# A nanobody against a Saccharibacter immunity protein

A phenylalanine on a helix is the landmark of this site, with a glycine one turn away and charged side chains on either side. The target is a contact-dependent growth inhibition system immunity protein from Saccharibacter floricola, or possibly one domain of it. All structures and binding outcomes here are computed estimates, and none has been measured.

Target sequence: MSKKFEEMKEFLDVYFCMDYDLFGENVDEIVKCYVYDAEENDIFRLSNELHTYLNDNSDDKNDILFNSIFDIHYCYKNYYINSGEFLRNVLGKLIFYRDQRLQEEVDAKKT

Starting nanobody: EVQLVESGGGVVQPGGSLRLSCVASRISSILIVMAWYRQTPGNQRDWLATIFADGETLYADSVKGRFTVSRDNAKNTVYLQMNSLRPEDTALYYCRDYLGGYWGQGTLVTVSS

Computed backbone of the complex, before any changes:
């Protein structure tokens, strides 16, 4: 059971690490980069895990829990009130860019 | 489960303005990303605008500068302010909860002289 939140840990460790600026300057750019490189099933599992985490920990002011589980280098507190707001923005961007990528794939097949 | 109800549609002259509302009836505390779409007969629904949990917004090029999406979390409501309306904006307008995959029933906007 050390594997709880495995998808979130892998995602945050890769994309919000010390070198996060290789993927983008903000959450929007970083998440877009992830989505356009990732397999559909990976995006689905990550999104579901984020949704579950946010539902179980709906108190936006509980940064202690987040930082006890995850070790990220992106300083989200510069831009977000707490980790809950940060993660909600991450999840929203995941869903939005996944939908955009799927629509682009459908449109490309029509041409 | 979320139920979405759009309102504010109507008939307006070219150059006019309308404000659409989308009220979420349940589970509004988990509405993370909301969007507006529109549909004309015989066509797919077209994405117009998206608003994220932190208030950031994105717009389709066709409406950028004319349409503004906003949110009032206390009222579980998302708005679409439509300005400088054109006859080609005539459509059935839908809001969408991306997380749950829910759609509203739509509100009709007609732009005609």
């Amino acid at each position: 059971m050390s594997k709880k939140f495995e998808e979130m840990k892998e995602f945050l460790d890769v994309y919000f690490c010390m070198d996060y600026d290789l993927f983008g300057e903000n959450v929007d750019e970083i998440v877009k980069c992830y989505v356009y490189d990732a397999e559909e099933n990976d995006i689905f599992r990550l999104s579901n895990e984020l949704h579950t985490y946010l539902n179980d920990n709906s108190d936006d002011k509980n940064d202690i829990l987040f930082n006890s589980i995850f070790d990220i280098h992106y300083c989200y507190k510069n831009y977000y009130i707490n980790s809950g707001e940060f993660l909600r923005n991450v999840l929203g961007k995941l869903i939005f860019y996944r939908d955009q990528r799927l629509q682009e794939e459908v449109d490309a097949k029509k041409t | 489960e979320v139920q979405l109800v759009e309102s504010g549609g109507g008939v307006v002259q070219p150059g006019g303005s309308l404000r659409l509302s989308c009220v979420a009836s349940r589970i509004s505390s988990i509405l993370i990303v909301m969007a507006w779409y529109r549909q004309t007969p015989g066509n797919q629904r077209d994405w117009l605008a998206t608003i994220f949990a932190d208030g950031e917004t994105l717009y389709a090029d066709s409406v950028k500068g004319r349409f503004t999406v906003s949110r009032d979390n206390a009222k579980n409501t998302v708005y679409l302010q439509m300005n400088s309306l054109r006859p080609e904006d005539t459509a059935l307008y839908y809001c969408r909860d991306y997380l749950g995959g829910y759609w509203g029933q739509g509100t009709l906007v007609t732009v005609s002289s």

Residues are numbered sequentially along each chain, without an antibody numbering scheme. Each round makes replacements in the template, the best design so far, and is judged against it.

## CDR3 and CDR2 along the target helix

How does Tyr98Trp change predicted affinity for the target?

Prediction: It probably lowers it. The binder's Tyr98, in CDR3, rests against the target's Ile95, Phe96 and Asp99. With tryptophan, the complex cannot be modelled confidently. The double ring may be too bulky for this space.

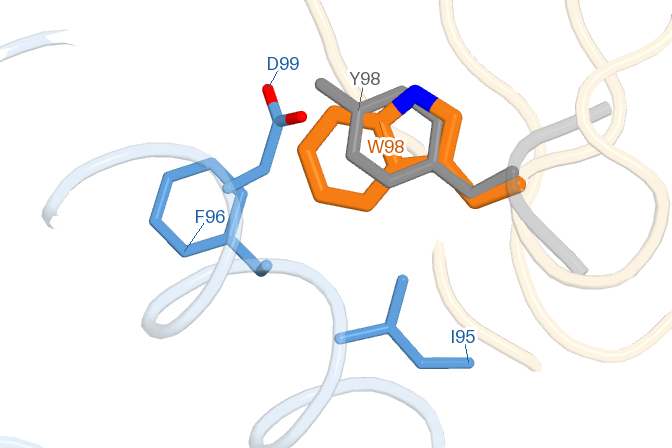
Tyr98Trp beside target Ile95, Phe96 and Asp99, with the old side chain gray, the new one orange and target residues blue. In every panel, a dashed line is a polar contact in that particular model; the text goes by what most predictions agree on, which may be fewer bonds.

Is the Phe52Gln variant predicted to improve on the template?

Prediction: No, it is a large step backward. Phe52 in the binder's CDR2 covers the target's Gly92, Lys93 and Phe96, and the glutamine variant has no reliable placement. Glycine leaves an open patch on a helix, which a flat ring probably covers better than a flexible polar chain.

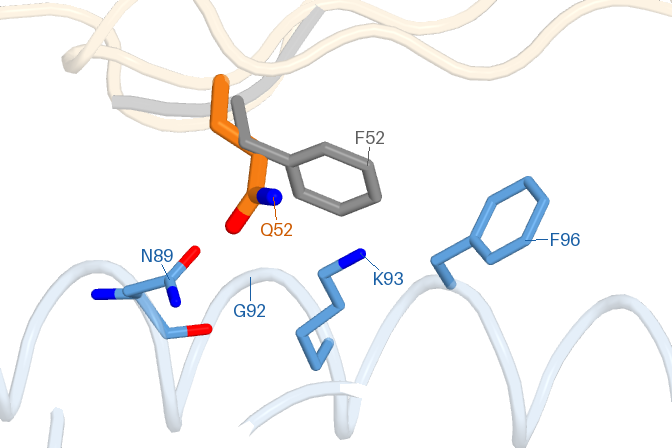
Phe52Gln laid onto the template's pose, near target Gly92, Lys93 and Phe96.

Does the Phe52Leu variant hold on more tightly in the model?

Prediction: Seemingly not; its grip loosens. Leucine also leaves the pose uncertain, though it costs less than glutamine. Hydrophobicity seems to supply only part of what this patch needs, and the ring's shape may supply the rest.

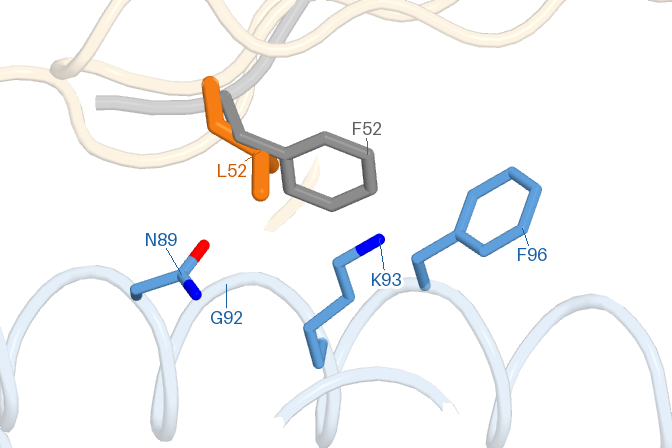
Phe52Leu laid onto the template's pose, near target Gly92, Lys93 and Phe96.

Before Leu99Phe goes on an order sheet, is it expected to hurt binding?

Prediction: Yes, binding suffers. The binder's Leu99 in CDR3 nestles against the target's His51 and Ile95. Phenylalanine yields no dependable complex, perhaps because a rigid ring fits less easily there than a branched chain.

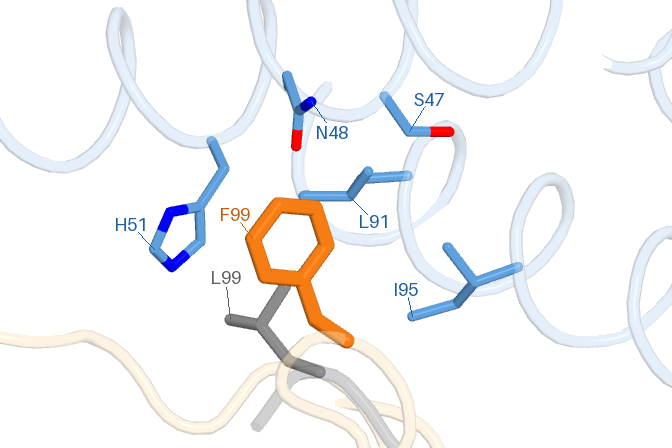
Leu99Phe near target His51, Leu91 and Ile95.

## The flanks of the site

What does Glu56Asp do to predicted affinity?

Prediction: It probably raises it, and this variant becomes the template. Both acids at this CDR2 position form a salt bridge with the target's Lys93 while sitting near the like charge of its Asp28. The unchanged contacts do not explain the gain, although a shorter chain may lose less freedom on binding.

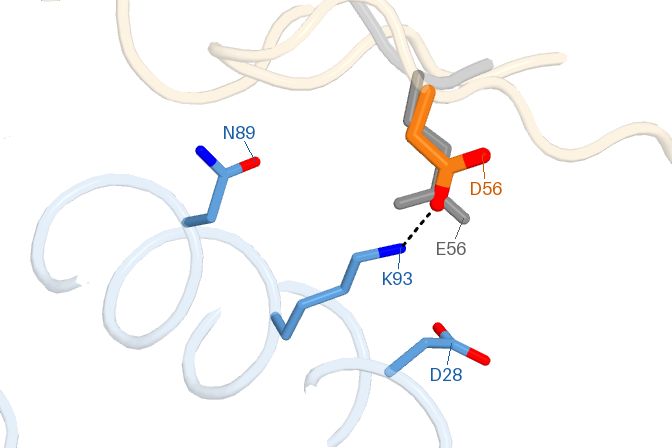
Glu56Asp near target Asp28, Asn89 and Lys93.

Would Asp56Glu+Leu99Tyr+Gly100Tyr be an improvement in the model?

Prediction: No, it falls far behind. The binder regains the longer acid, exchanges the leucine touching target His51 for a ring, and adds another ring where Gly100 has no steady contact. No trustworthy pose emerges. The first two replacements echo earlier, less favorable choices, but their shares cannot be separated.

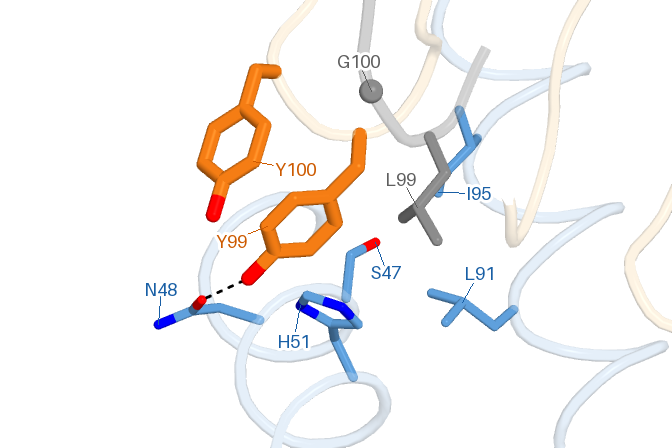
Leu99Tyr and Gly100Tyr near target His51, Leu91 and Ile95.

Is the Ala53Tyr+Arg96Asn+Tyr98His variant expected to hold on more tightly?

Prediction: Seemingly not; its hold weakens. In the template, Ala53 touches target Arg88, Arg96 pairs with target Asp99, and Tyr98 lies against the helix. The variant's position is unresolved. Asparagine cannot make that salt bridge, but the added bulk at 53 or the smaller ring at 98 could also contribute.

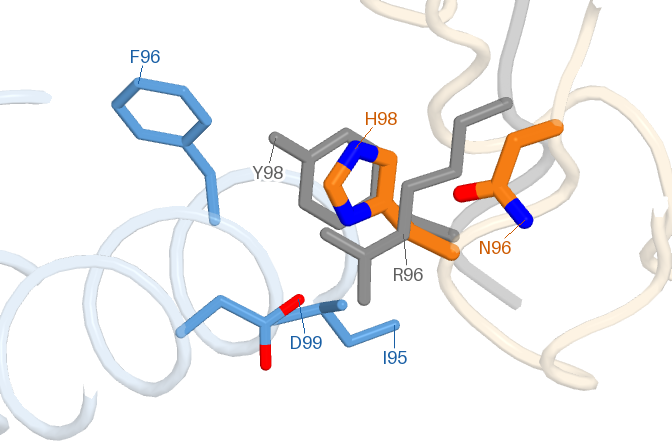
Tyr98His and Arg96Asn near target Ile95, Phe96 and Asp99.

Does Leu99Ser harm predicted binding?

Prediction: Yes, it does. Small, polar serine replaces the binder's leucine against target His51, and confidence in the pose is lost. Since phenylalanine also falls short, the position seems to suit a medium-sized hydrophobic side chain.

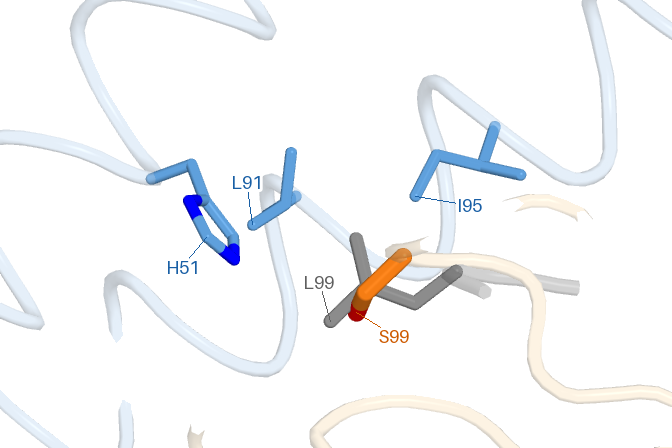
Leu99Ser near target His51, Leu91 and Ile95.

How does Ile30Asp affect computed affinity?

Prediction: It probably increases it, and the replacement is carried forward. The binder's Ile30 in CDR1 has no steady partner, and aspartate only grazes the target's Asn55. Meanwhile, binder Val33 gains a contact with target Ile95, so the benefit may come indirectly from a shift in the loop.

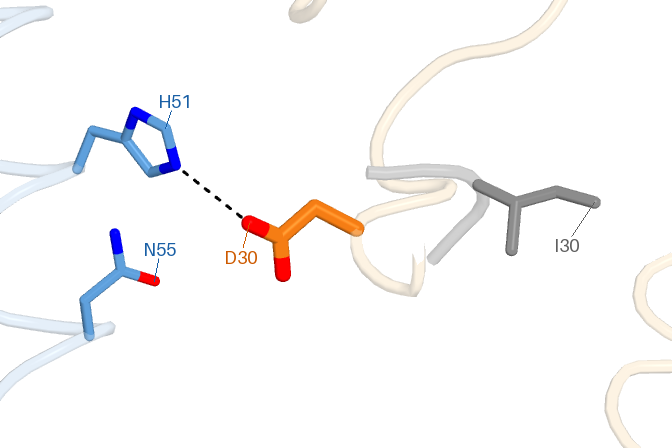
Ile30Asp near target His51 and Asn55, with the old binder laid onto the new pose.

Is Asp54Val predicted to be an advance on the template?

Prediction: No, it is a major setback. The binder's Asp54 in CDR2 lies against the target's Tyr80 and Asn89 and hydrogen-bonds to the latter. The valine variant cannot be placed reliably. Its side chain cannot form that bond, and its branching may also strain the loop's turn.

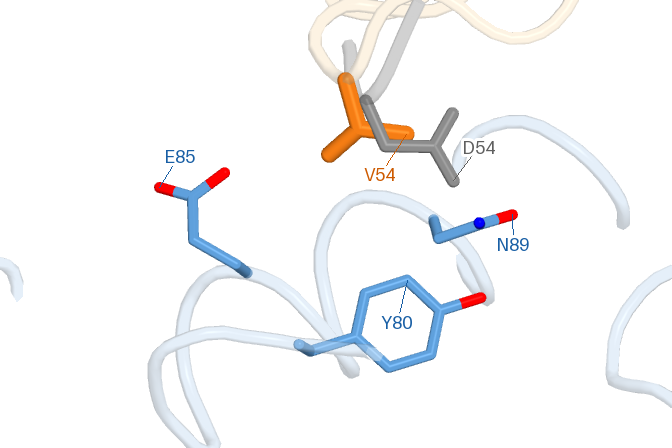
Asp54Val laid onto the template's pose, near target Tyr80, Glu85 and Asn89.

## Contacts across the three loops

Does the Val33Ala+Leu58Lys+Gly100Tyr variant grip the modelled target more tightly?

Prediction: Seemingly yes, and it becomes the template. At binder position 58, lysine keeps leucine's contact with target Phe96 and adds a salt bridge to Asp28 and a hydrogen bond to Tyr97, despite the target's positive Lys93 nearby. Its long chain offers both a nonpolar surface and a charged tip.

The binder's new Tyr100 reaches target His51, while Ala33 just brushes Gly92, where valine meets both Gly92 and Ile95. Binder Tyr98 and Leu99 lose touch with target Asp99 and Ile95, respectively. Lysine is a plausible source of the gain, but it is not tested alone.

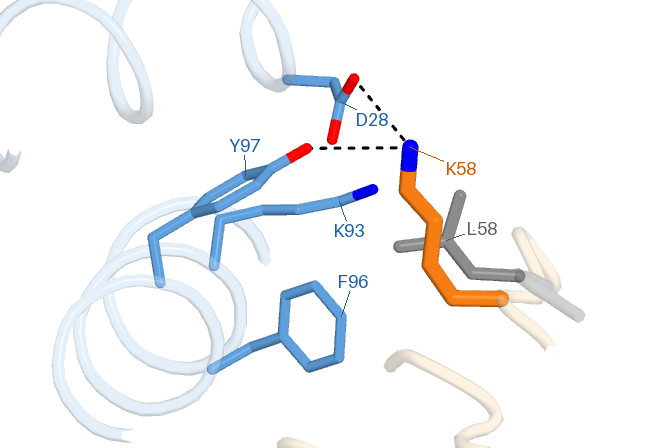
Leu58Lys among target Asp28, Lys93, Phe96 and Tyr97.

Before ordering Asp30Ser+Thr50Gln+Tyr98Trp, should one expect binding to suffer?

Prediction: Yes, severely. The binder's Asp30 now rests on target Arg88, a contact that serine loses. Gln50 still touches target Phe96, as threonine does, but Trp98 meets Ile95 and Asp99 and leaves Phe96. Binder Ile32 also parts from target Leu91. Tryptophan is a suspect, given its showing alone, though the others may add to the loss.

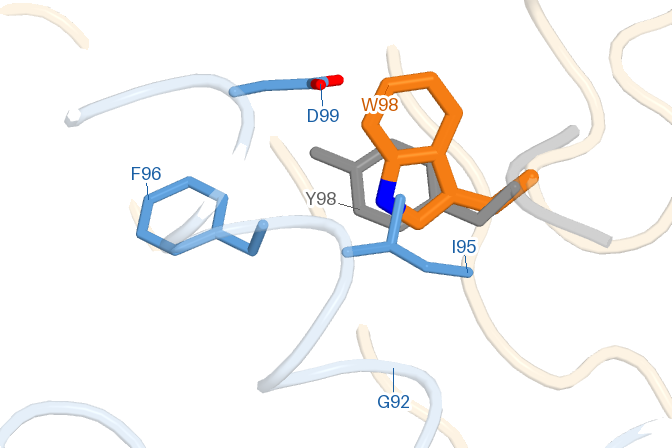
Tyr98Trp near target Gly92, Ile95, Phe96 and Asp99.

How does Phe52Asn+Ala53Val+Lys58Tyr change expected affinity?

Prediction: It probably lowers it sharply. The binder loses its ring over target Gly92, gains bulk beside Arg88 and gives up the charge that pairs with Asp28. No convincing complex results. The earlier replacements at 52 suggest that losing the ring could account for much of this.

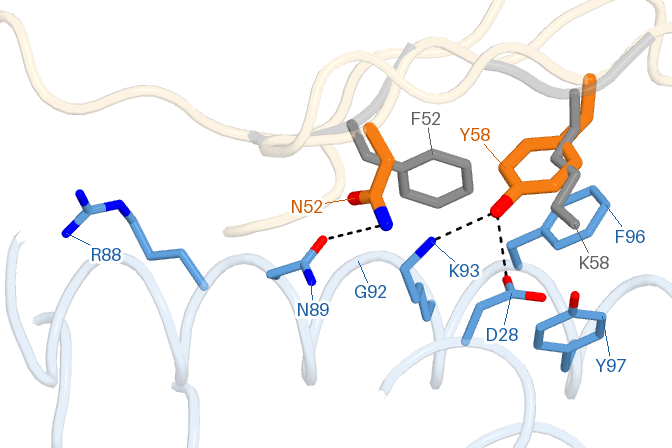
Lys58Tyr and Phe52Asn near target Asp28, Gly92, Lys93, Phe96 and Tyr97.

Is Asp30Glu+Thr50Glu+Tyr100Arg computed to improve on the template?

Prediction: No, it is far worse. Binder position 30 leaves target Arg88 and approaches the like charge of Asp60. Glu50 hardly reaches target Phe96, and Arg100 skims Asn55 in place of tyrosine's contact with His51. Binder Leu99 picks up target Leu91, but the salt bridge from binder Arg96 to target Asp99 disappears. Poorly placed charges may be responsible, with no single culprit established.

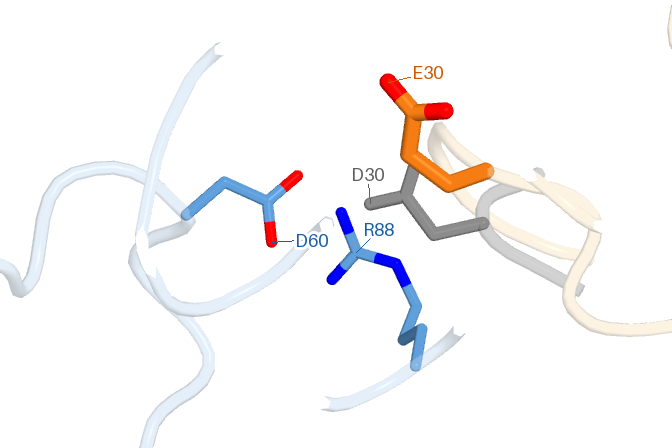
Asp30Glu with target Asp60 and Arg88.

## The rim and the central patch

Does the Gly101Asp variant hold on more tightly in the model?

Prediction: Seemingly not; its grip stays similar, and the template stands. Neither residue at this CDR3 position makes steady contact with the target, so the new charge probably just meets solvent.

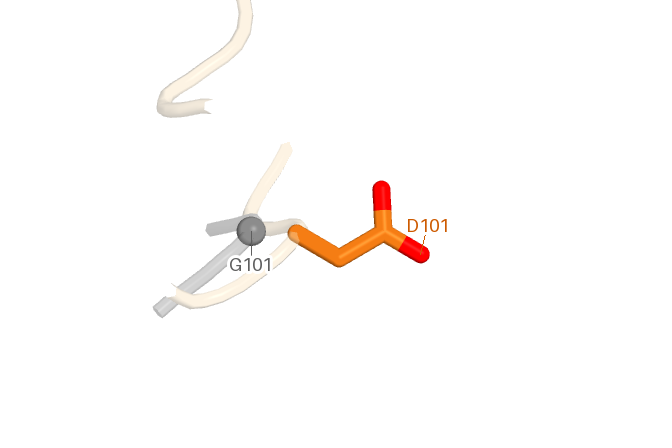
Gly101Asp, with no target residue close enough to be drawn.

Is Phe52Asp expected to hurt binding?

Prediction: Yes, greatly. Aspartate might seem a partner for target Lys93, but the variant has no credible pose. It probably leaves the target's Gly92 and Phe96 poorly covered, and burying a charge there would be costly.

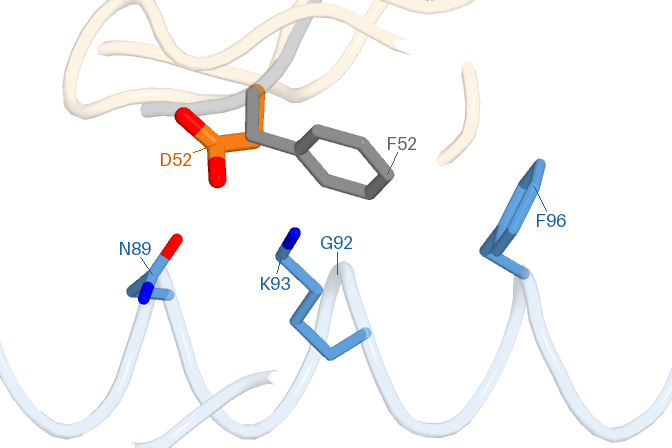
Phe52Asp laid onto the template's pose, near target Gly92, Lys93 and Phe96.

What does Tyr100Asn do to predicted affinity?

Prediction: It probably leaves it about unchanged, so tyrosine stays. Asparagine makes only slight contact with target His51, while binder Asp30 gains a salt bridge to target Arg88 and binder Leu99 reaches target Leu91. Either these gains compensate or the ring contributes little.

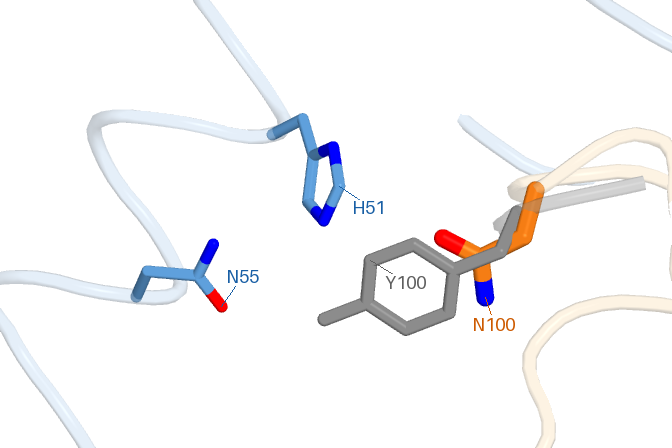
Tyr100Asn near target His51 and Asn55.

Is the Asp30Ile variant predicted to be an improvement?

Prediction: No, it is roughly equal, and aspartate is kept. Restoring the binder's isoleucine removes the contact with target Arg88 at no clear cost. The earlier benefit of aspartate may therefore depend on the surrounding residues, which have since changed.

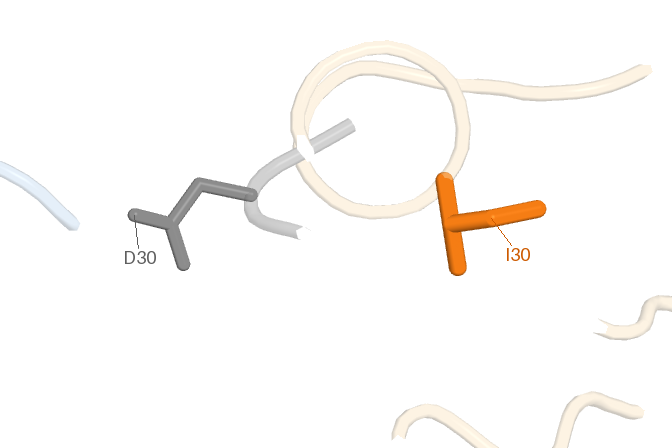
Asp30Ile with the old binder laid onto the new pose and no target residue close enough to be drawn.

Does the Phe52Tyr+Asp56Ser+Leu99Arg variant have a tighter predicted hold?

Prediction: Seemingly not; its grip loosens greatly. The binder adds a hydroxyl to the ring over target Gly92, loses the acid paired with Lys93 and puts a charge in place of the leucine against His51. The pose becomes uncertain. Each replacement could disturb a contact, so tyrosine at 52 cannot be judged separately.

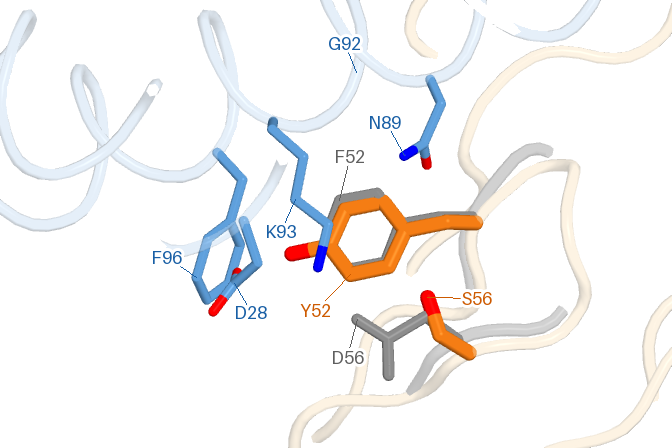
Phe52Tyr and Asp56Ser laid onto the template's pose, near target Asp28, Gly92, Lys93 and Phe96.

## The whole interface

The best design carries Ile30Asp+Val33Ala+Glu56Asp+Leu58Lys+Gly100Tyr. It is predicted to bind far better than the starting nanobody, with moderate confidence in the modelled interface.

Final nanobody: EVQLVESGGGVVQPGGSLRLSCVASRISSDLIAMAWYRQTPGNQRDWLATIFADGDTKYADSVKGRFTVSRDNAKNTVYLQMNSLRPEDTALYYCRDYLYGYWGQGTLVTVSS

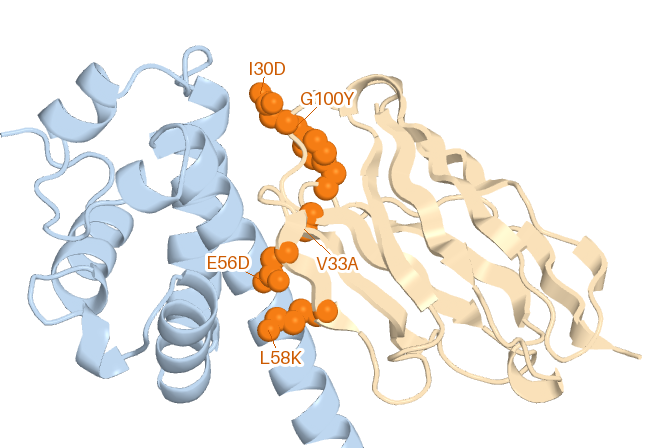
The final complex, with the target pale blue, the binder pale orange and side chains that differ from the start shown as orange spheres.

The predictions favor a binder that surrounds the target's Phe96, here with Trp47, Thr50, Phe52, Lys58 and Tyr98. Binder position 52 does best with phenylalanine over target Gly92, position 98 with tyrosine against Ile95 and Phe96, and position 99 with leucine beside His51.

Around that core, they favor matched polar partners: binder Asp54 for target Asn89, Asp56 over glutamate for target Lys93, and Arg96 for target Asp99. Binder Lys58 suits target Asp28 and Tyr97, although its support, like that for Arg96, comes from combined replacements. Binder positions 30, 100 and 101 appear more tolerant.

The models argue against trading the ring at binder position 52 for a polar or aliphatic chain, enlarging the ring at 98, putting a ring or a small polar residue at 99, or replacing the hydrogen-bonding acid at 54 with valine.